Side-chain replacements in a nanobody directed at an antitoxin

Target, an antitoxin (or one domain of it) from unclassified Candidatus Gastranaerophilales: MKTRFYYQIDYIDENGFANYIDTFCENKLKKAKKHWKILSLAQACISRDTYFVLDMYSYQEDETGLAIDDTDEWIKQILPERK

Starting nanobody, 126 residues: QVQLVESGGGLVQAGDSLRLSCAASGRTNAIHFMAWFRQAPGKEREFVAAIHLRYGGTYYADSVRGRFTISKDNAKNTVNLRMNSLKSEDTAIYYCAALLSKDPSYLLGPEYYKYWGQGTQVTVSS

Co-folded model of the target and the binder:
């Protein structure tokens, strides 16, 4: 098995649910950050109770390069940065 | 890989309050939602409440909305169910369950939950 990573943007609504927006391969972190900034700037005029997050996830691949179901793990929130 | 342990069940009178706890251990970063289900004698297991472990969103069955509150304590890896205004129809075995899917459309179906606790009995007498 081989560990792989990806980045995901979700919209966090006023009730605290994460709503899927987009995913990016592990070598596309700069693109993911740029997209997050664009979405976050557009949101700035709407609500202080909702926001976008960029998170890092891991998953496992088998020897043939297929993703193994139910192996996804949340690693950390990349943006906004946490103190 | 994930262990769930419930506590807090017991015998109470109608109108009373009770607090259930579920402690999670093991591969907890794989869990996206924690939920409570219940099973009354002769009935199927039914959804009670769920919480998003990262961002705190809550979901309740209509039969308990306004009476029950689900919450999480990230420091202790625990999820709590505060049950107020208990009724005899709330009598059931209450199960804590863990959902590995990020998709909330799977919240209501017990068949989508990979990990379950042993259950704790709640009995409400009139």
């Amino acid at each position: 098995m081989k560990t792989r990573f990806y980045y995901q943007i979700d919209y966090i609504d006023e009730n605290g649910f994460a709503n899927y927006i987009d995913t990016f391969c592990e070598n596309k972190l700069k693109k993911a950050k740029k997209h997050w900034k664009i979405l976050s700037l557009a949101q700035a005029c709407i609500s202080r109770d909702t926001y976008f997050v960029l998170d890092m996830y891991s998953y496992q691949e088998d020897e043939t390069g297929l993703a193994i179901d139910d192996t996804d793990e949340w690693i950390k929130q990349i943006l906004p940065e946490r103190k | 890989q994930v262990q769930l342990v419930e506590s807090g069940g017991g015998l109470v009178q109608a109108g009373d309050s009770l607090r259930l706890s579920c402690a999670a251990s093991g591969r907890t970063n794989a869990i996206h939602f924690m939920a409570w289900f219940r099973q009354a004698p002769g009935k199927e297991r039914e959804f009670v409440a769920a919480i998003h472990l990262r961002y705190g969103g809550t979901y309740y069955a209509d039969s308990v909305r306004g009476r029950f509150t689900i919450s999480k304590d990230n420091a202790k890896n625990t999820v709590n169910l505060r049950m107020n205004s208990l009724k005899s129809e709330d009598t059931a075995i209450y199960y804590c369950a863990a959902l590995l899917s990020k998709d909330p459309s799977y919240l209501l179906g017990p068949e989508y939950y990979k990990y379950w606790g042993q259950g704790t009995q709640v009995t409400v007498s009139s």

Residues are numbered sequentially along each chain, without an antibody numbering scheme. All structures and binding outcomes here come from computation, and none has been measured.

The site on the target combines strand residues, including Ile12, Gly16, Phe17, Val53, Tyr57, Glu73 and Trp74, with an acidic loop running from Asp70 to Asp72. The nanobody approaches it with all three binding loops, CDR1, CDR2 and CDR3. Each trial makes one or more replacements in the working design, the best found up to that point, and is compared with it.

Trial 1. Asn29Val, in CDR1, gives a poorer predicted binder. Asn29 forms a backbone-to-backbone hydrogen bond with the target's Trp74, while the valine variant has no reliable placement on the target. Valine branches close to the backbone and may disfavor the loop shape this bond needs. Asn29 stays.

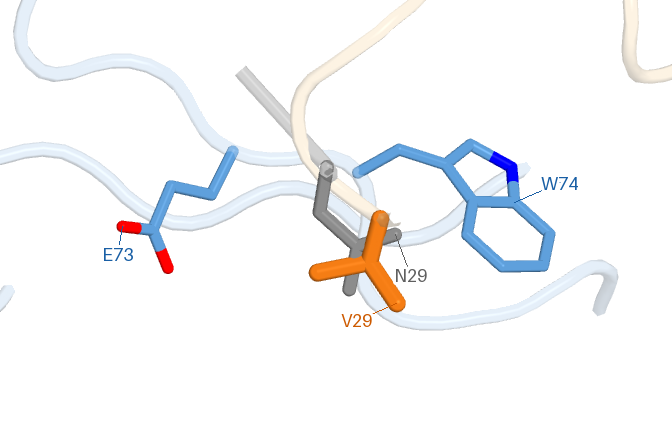
Asn29Val beside target Glu73 and Trp74, with the old side chain gray, the new one orange and target residues blue. Throughout, dashed lines are the polar contacts of just the one model drawn; the description keeps to bonds found in a majority of the models.

Trial 2. Ser101Leu, Lys102Arg and Pro110Glu, all in CDR3, make a better predicted binder. Like the lysine, Arg102 hydrogen-bonds to target Tyr6 and Gln8 and lies against target Tyr57, and it adds a salt bridge to target Asp72. Positions 101 and 110 have no lasting contact before or after. The binder's Tyr55 gains packing with target Ala18 but loses a hydrogen bond to Gln77. The new charge pair may help, although no replacement is tested alone. All three enter the working design.

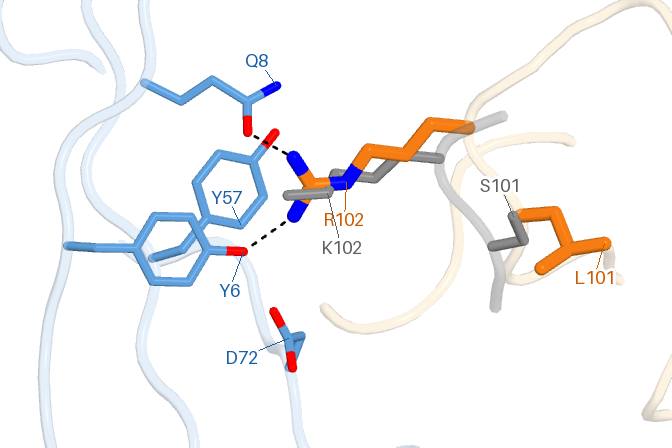
Lys102Arg and Ser101Leu, with target Tyr6, Gln8, Tyr57 and Asp72.

Trial 3. With Arg27Lys in CDR1, the nanobody is a far poorer predicted binder. Arg27 packs and forms a salt bridge with target Glu73 while hydrogen-bonding to the backbone of target Asp70 and Thr71. Lysine keeps the charge, yet no dependable complex emerges. Arginine's broad guanidinium group probably serves several acceptors at once in a way that a single amino group cannot. Arg27 is retained.

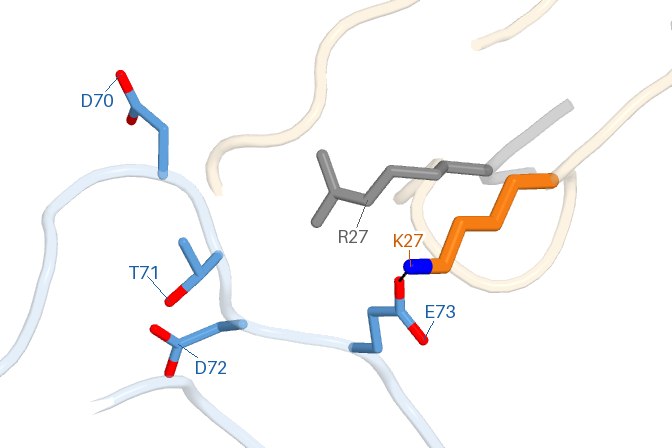
Arg27Lys, with target Asp70, Thr71, Asp72 and Glu73.

Trial 4. Ala30Trp, also in CDR1, yields a much poorer predicted binder and is discarded. The alanine only grazes target Asp72 and Glu73, and with tryptophan the binding arrangement becomes uncertain. A light contact need not mean ample room, and the rigid indole ring is probably too large here.

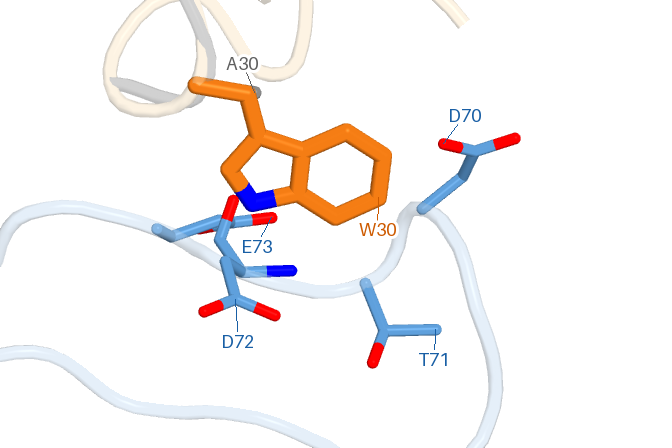
Ala30Trp laid onto the earlier design's pose, with target Asp70, Thr71, Asp72 and Glu73.

Trial 5. Arg27His in CDR1 and Tyr55Leu in CDR2 together produce a far poorer predicted binder, with no settled position on the target. Histidine is shorter than arginine and mostly neutral, a weak match for the acidic loop. The binder's Tyr55 packs against target Ile12, Ala18 and Val53 and hydrogen-bonds to target Asp55, a bond that leucine's side chain cannot make. Either loss could be responsible, and neither replacement is kept.

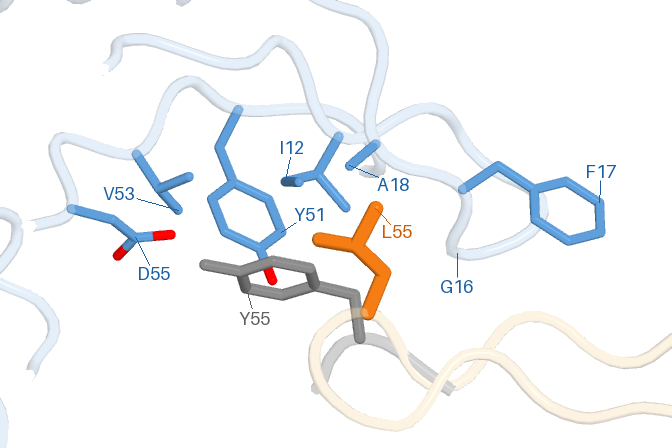
Tyr55Leu laid onto the earlier design's pose, with target Ile12, Gly16, Phe17, Ala18, Tyr51, Val53 and Asp55.

Trial 6. The variant carrying Phe33Arg in CDR1 and Arg54Leu in CDR2 is a poorer predicted binder. Arg33 still lies against target Phe17, and Leu54 still lies against target Trp74, adding a backbone hydrogen bond to target Arg82. The binder's Tyr55 trades its packing on target Ala18 for the bond to Gln77, and other small contacts appear. These changes do not explain the decline, though arginine may suit Phe17 less well than an aromatic ring does. The working design stands.

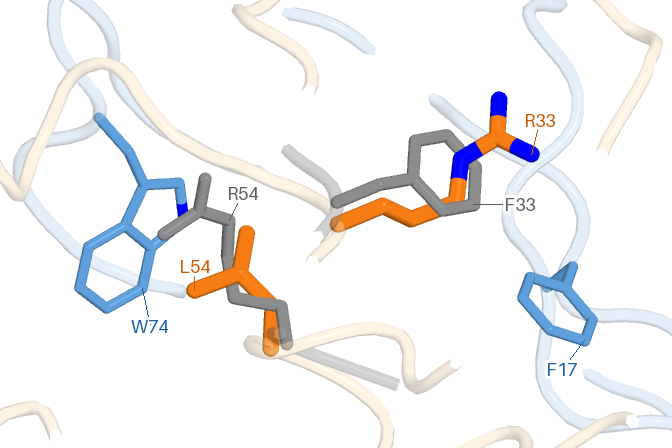
Arg54Leu and Phe33Arg, with target Phe17 and Trp74.

Trial 7. A better predicted binder results from His32Asn in CDR1 and Leu53Trp in CDR2. His32 rests against target Tyr57, whereas Asn32 makes no persistent contact, and neither residue at 53 makes one. The binder's Tyr55 recovers its hydrogen bond to target Gln77 and leaves Ala18. The same exchange accompanied a decline in trial 6, so the benefit may instead lie in how the loops are shaped. Both replacements are carried forward.

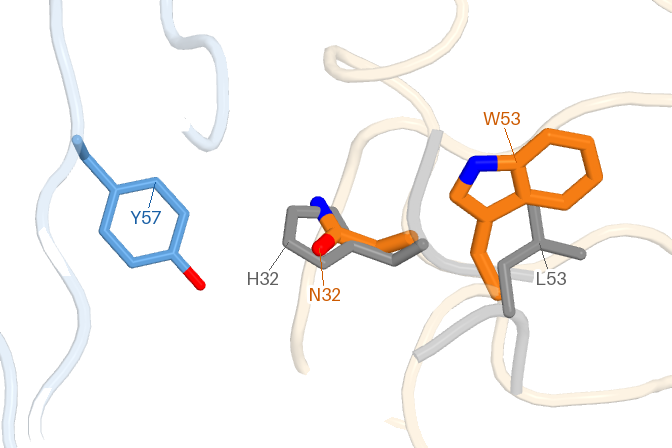
His32Asn and Leu53Trp, with target Tyr57.

Trial 8. Asn29Ile in CDR1, paired with Gly57Leu in CDR2, gives a far poorer predicted binder. In the working design, Asn29 packs against target Trp74 and hydrogen-bonds to its backbone, while Gly57 pairs backbone to backbone with target Gly16. The variant cannot be placed with confidence. Isoleucine branches as valine does, and leucine adds bulk where the chains come close, so both sites may suffer. The pair is dropped.

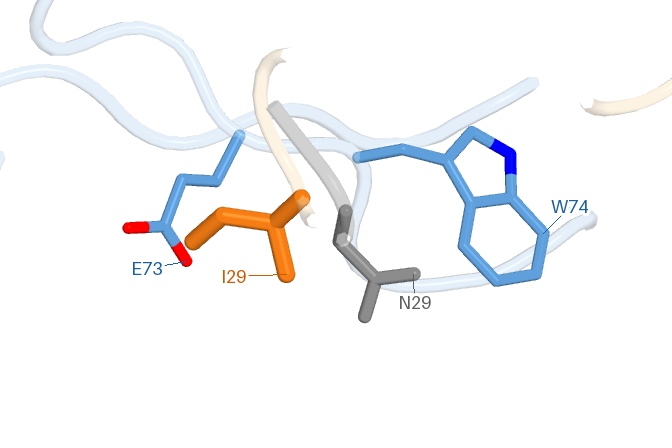
Asn29Ile laid onto the earlier design's pose, with target Glu73 and Trp74.

Trial 9. Gly56Thr and Gly57Met, neighbors in CDR2, also make a much poorer predicted binder. Gly56 brushes target Gly16 and Gly57 hydrogen-bonds to it, but the variant has no well-defined complex. Glycine permits close approach and backbone angles that other residues resist, and this loop may need either property. Both glycines remain.

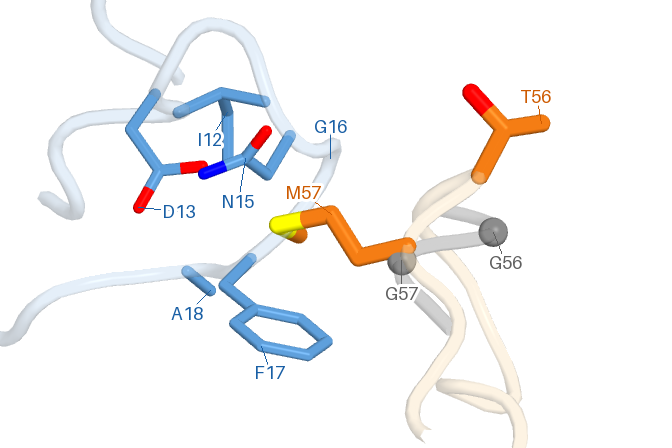
Gly57Met and Gly56Thr laid onto the earlier design's pose, with target Ile12, Asp13, Asn15, Gly16, Phe17 and Ala18.

Trial 10. With Tyr55Asp, Gly57Lys and Thr58Asp in CDR2, the design is a far poorer predicted binder, and its placement is unresolved. Aspartate at 55 removes the ring that covers target Ile12 and Val53 and would bring a negative charge near the target's own Asp55. Lysine replaces the glycine paired with target Gly16, while the original Thr58 only skims target Asn15 and Phe17. The effects cannot be separated, and all three replacements are discarded.

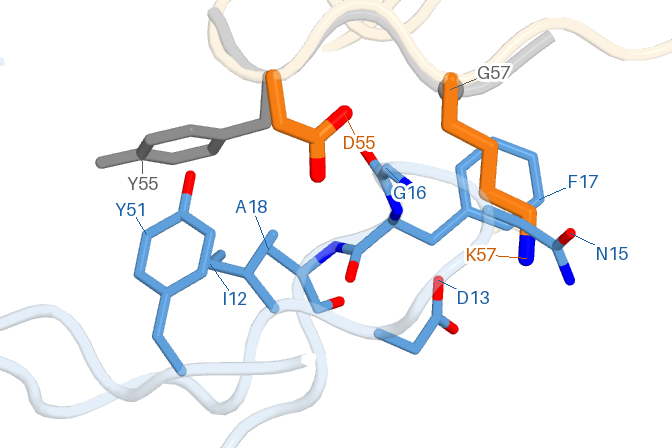
Tyr55Asp and Gly57Lys laid onto the earlier design's pose, with target Ile12, Asp13, Asn15, Gly16, Phe17, Ala18 and Tyr51.

Trial 11. Asn29Arg in CDR1, His52Gly in CDR2 and Arg102Lys in CDR3 leave a comparable predicted binder. Arg29 keeps the backbone pairing with target Trp74 and packs against Glu73 instead. Gly52 gives up the histidine's faint contacts with target Gly16, Phe17 and Ala18. Lys102 reproduces the arginine's contacts, including the salt bridge to target Asp72, which suggests that either basic residue can serve there. The working design is unchanged.

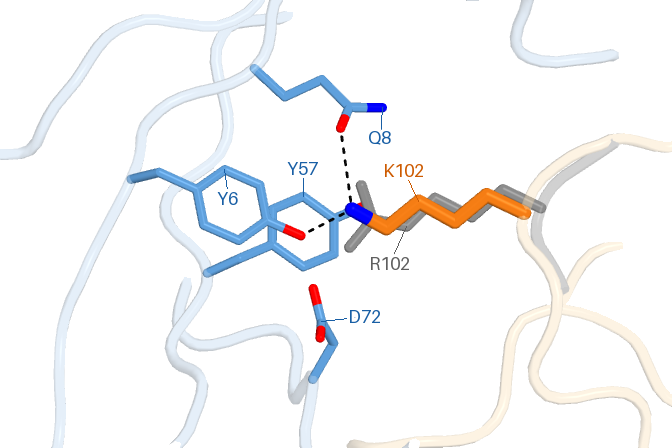
Arg102Lys, with target Tyr6, Gln8, Tyr57 and Asp72.

Trial 12. Combining Gly56Ser and Gly57Leu in CDR2 with Lys114Tyr in CDR3 gives a far poorer predicted binder. Both glycines beside target Gly16 acquire side chains, and tyrosine cannot replace the salt bridge from Lys114 to target Asp70. No trustworthy arrangement is found. The glycine changes could suffice to explain this, so the value of Lys114 remains uncertain. Nothing is carried forward.

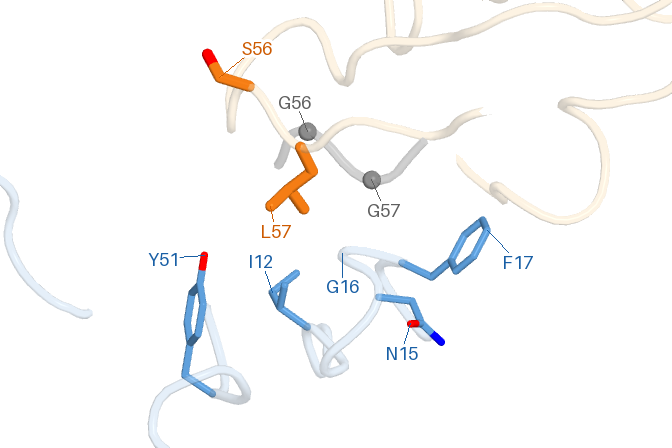
Gly57Leu and Gly56Ser, with target Ile12, Asn15, Gly16, Phe17 and Tyr51.

Trial 13. Gly57Ile alone makes a much poorer predicted binder and is rejected. Where glycine bonds to the backbone of target Gly16, isoleucine leaves the complex ill defined. This isolates a position shared by trials 8, 9, 10 and 12. Leucine, methionine, lysine and isoleucine all accompany large losses, suggesting that a sizable side chain crowds the contact or distorts the loop, whatever its chemistry.

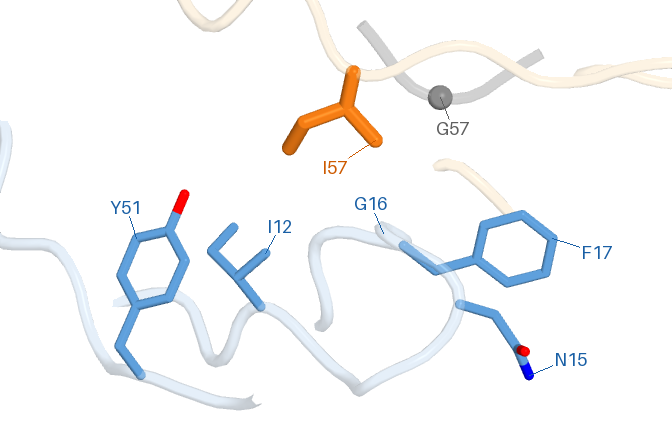
Gly57Ile, with target Ile12, Asn15, Gly16, Phe17 and Tyr51.

Trial 14. Ala30Asp in CDR1 with His52Ala in CDR2 is a far poorer predicted binder. Both original residues touch the target only lightly, yet the variant finds no convincing fit. Since trial 11 tolerates the loss of His52, suspicion falls on Asp30, which would set a carboxylate beside target Asp72 and Glu73. Neither replacement is adopted.

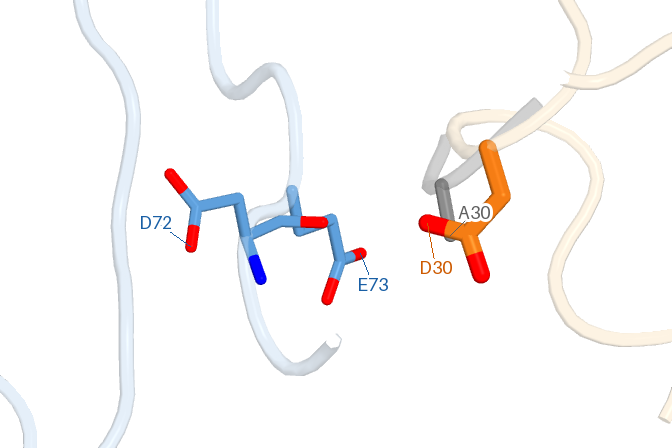
Ala30Asp, with target Asp72 and Glu73.

Trial 15. Leu108Pro, in CDR3, produces a better predicted binder. Neither leucine nor proline makes steady contact with the target, but other CDR3 contacts shift. Leu101 now packs against target Tyr57, Asp72 and Glu73. Arg102 leaves target Tyr6, Gln8 and Tyr57 while keeping its salt bridge to Asp72. Proline restricts the backbone and may favor a loop shape that presents Leu101 to the target. Pro108 joins the working design.

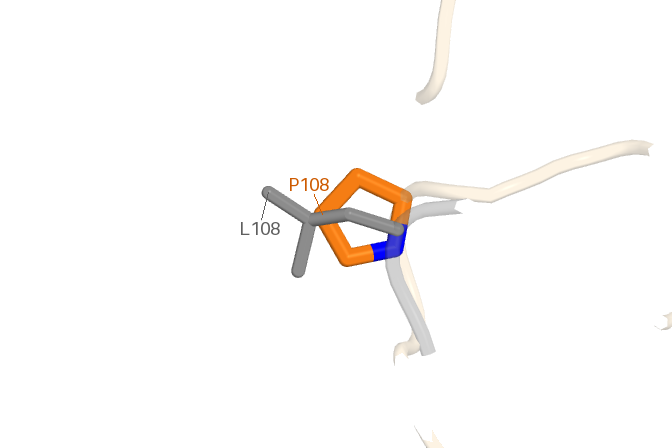
Leu108Pro, with no target residue near enough to be drawn.

Trial 16. Asn29Ser and Ala30Leu in CDR1, with Tyr59Arg in CDR2, give a poorer predicted binder. Ser29 retains the backbone pairing with target Trp74 but loses asparagine's other contacts with it, packing on Glu73 instead. Leu30 packs against target Thr71 and Glu73, and Arg59 meets target Phe17 more fully than the tyrosine does. However, the binder's Arg27 loses its hydrogen bonds to the backbone of target Asp70, Thr71 and Asp72. The added packing may come at the expense of that network, and the variant is set aside.

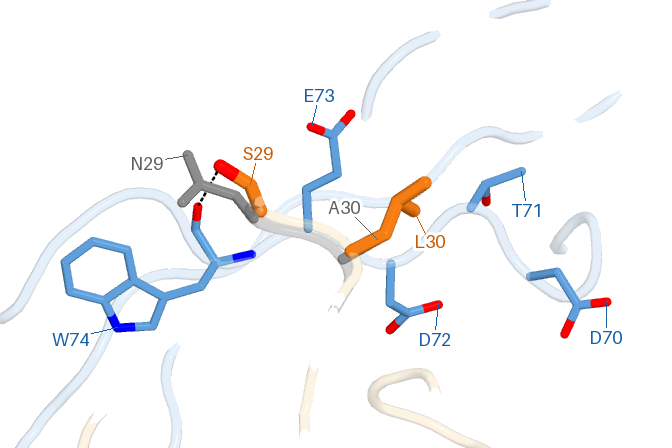
Asn29Ser and Ala30Leu, with target Asp70, Thr71, Asp72, Glu73 and Trp74.

Trial 17. Phe33Tyr in CDR1, with Leu101Arg and Arg102Lys in CDR3, yields an about equally good predicted binder. Tyr33 loses contact with target Phe17, which the binder's Tyr59 takes up, and Arg101 loses the leucine's packing. Lys102 reaches target Tyr6, Gln8 and Tyr57 in place of Asp72. The binder's Arg27 loses two of its bonds to the target backbone, but its Asp103 no longer lies close to the like charge of target Asp70. Gains and losses appear to balance, and the working design stays.

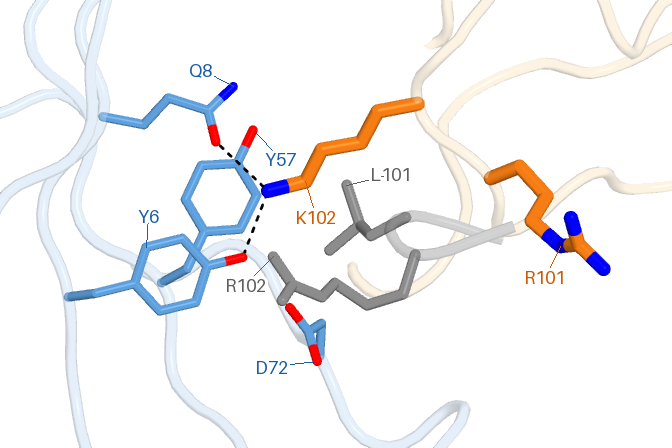
Arg102Lys and Leu101Arg, the old binder laid onto the new pose, with target Tyr6, Gln8, Tyr57 and Asp72.

The best design overall carries His32Asn, Leu53Trp, Ser101Leu, Lys102Arg, Leu108Pro and Pro110Glu. It is a far better predicted binder than the starting nanobody, although its modelled interface is only moderately certain.

Final design: QVQLVESGGGLVQAGDSLRLSCAASGRTNAINFMAWFRQAPGKEREFVAAIHWRYGGTYYADSVRGRFTISKDNAKNTVNLRMNSLKSEDTAIYYCAALLLRDPSYLPGEEYYKYWGQGTQVTVSS

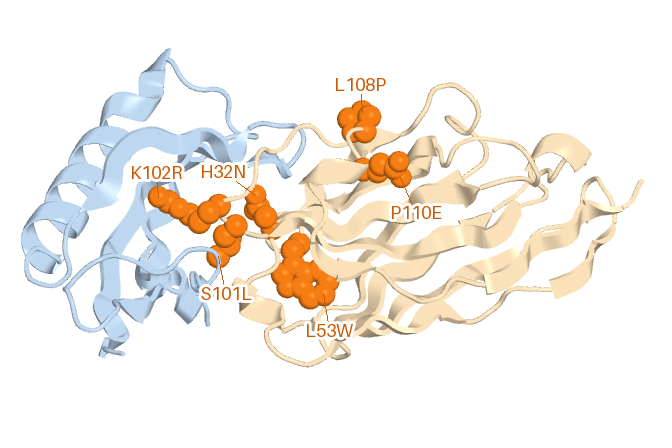
The whole final complex, with the target pale blue, the binder pale orange and side chains that differ from the start as orange spheres.

Against this target, the predictions favor positive charge facing the acidic stretch from Asp70 to Glu73. Binder position 27 calls for arginine specifically, to pair with Glu73 and bond to the loop backbone. Position 102 appears to accept arginine or lysine, and Lys114 pairs with target Asp70. Position 30 does best as alanine, with tryptophan and probably acidic residues to be avoided.

The predictions also favor preserving two backbone pairings, binder 29 with target Trp74 and binder 57 with target Gly16. Asparagine suits 29, arginine appears tolerable, and valine and probably isoleucine do not fit. Position 57 should remain glycine, as should 56 on weaker evidence.

Around these anchors, the preferred model has binder Tyr55 covering target Ile12 and Val53 while bonding to Asp55 and Gln77, binder Phe33 against target Phe17, and binder Arg54 against target Trp74, though none of the three is tested alone. Finally, the predictions favor proline at binder position 108, which appears to act from outside the interface by bringing Leu101 against the target.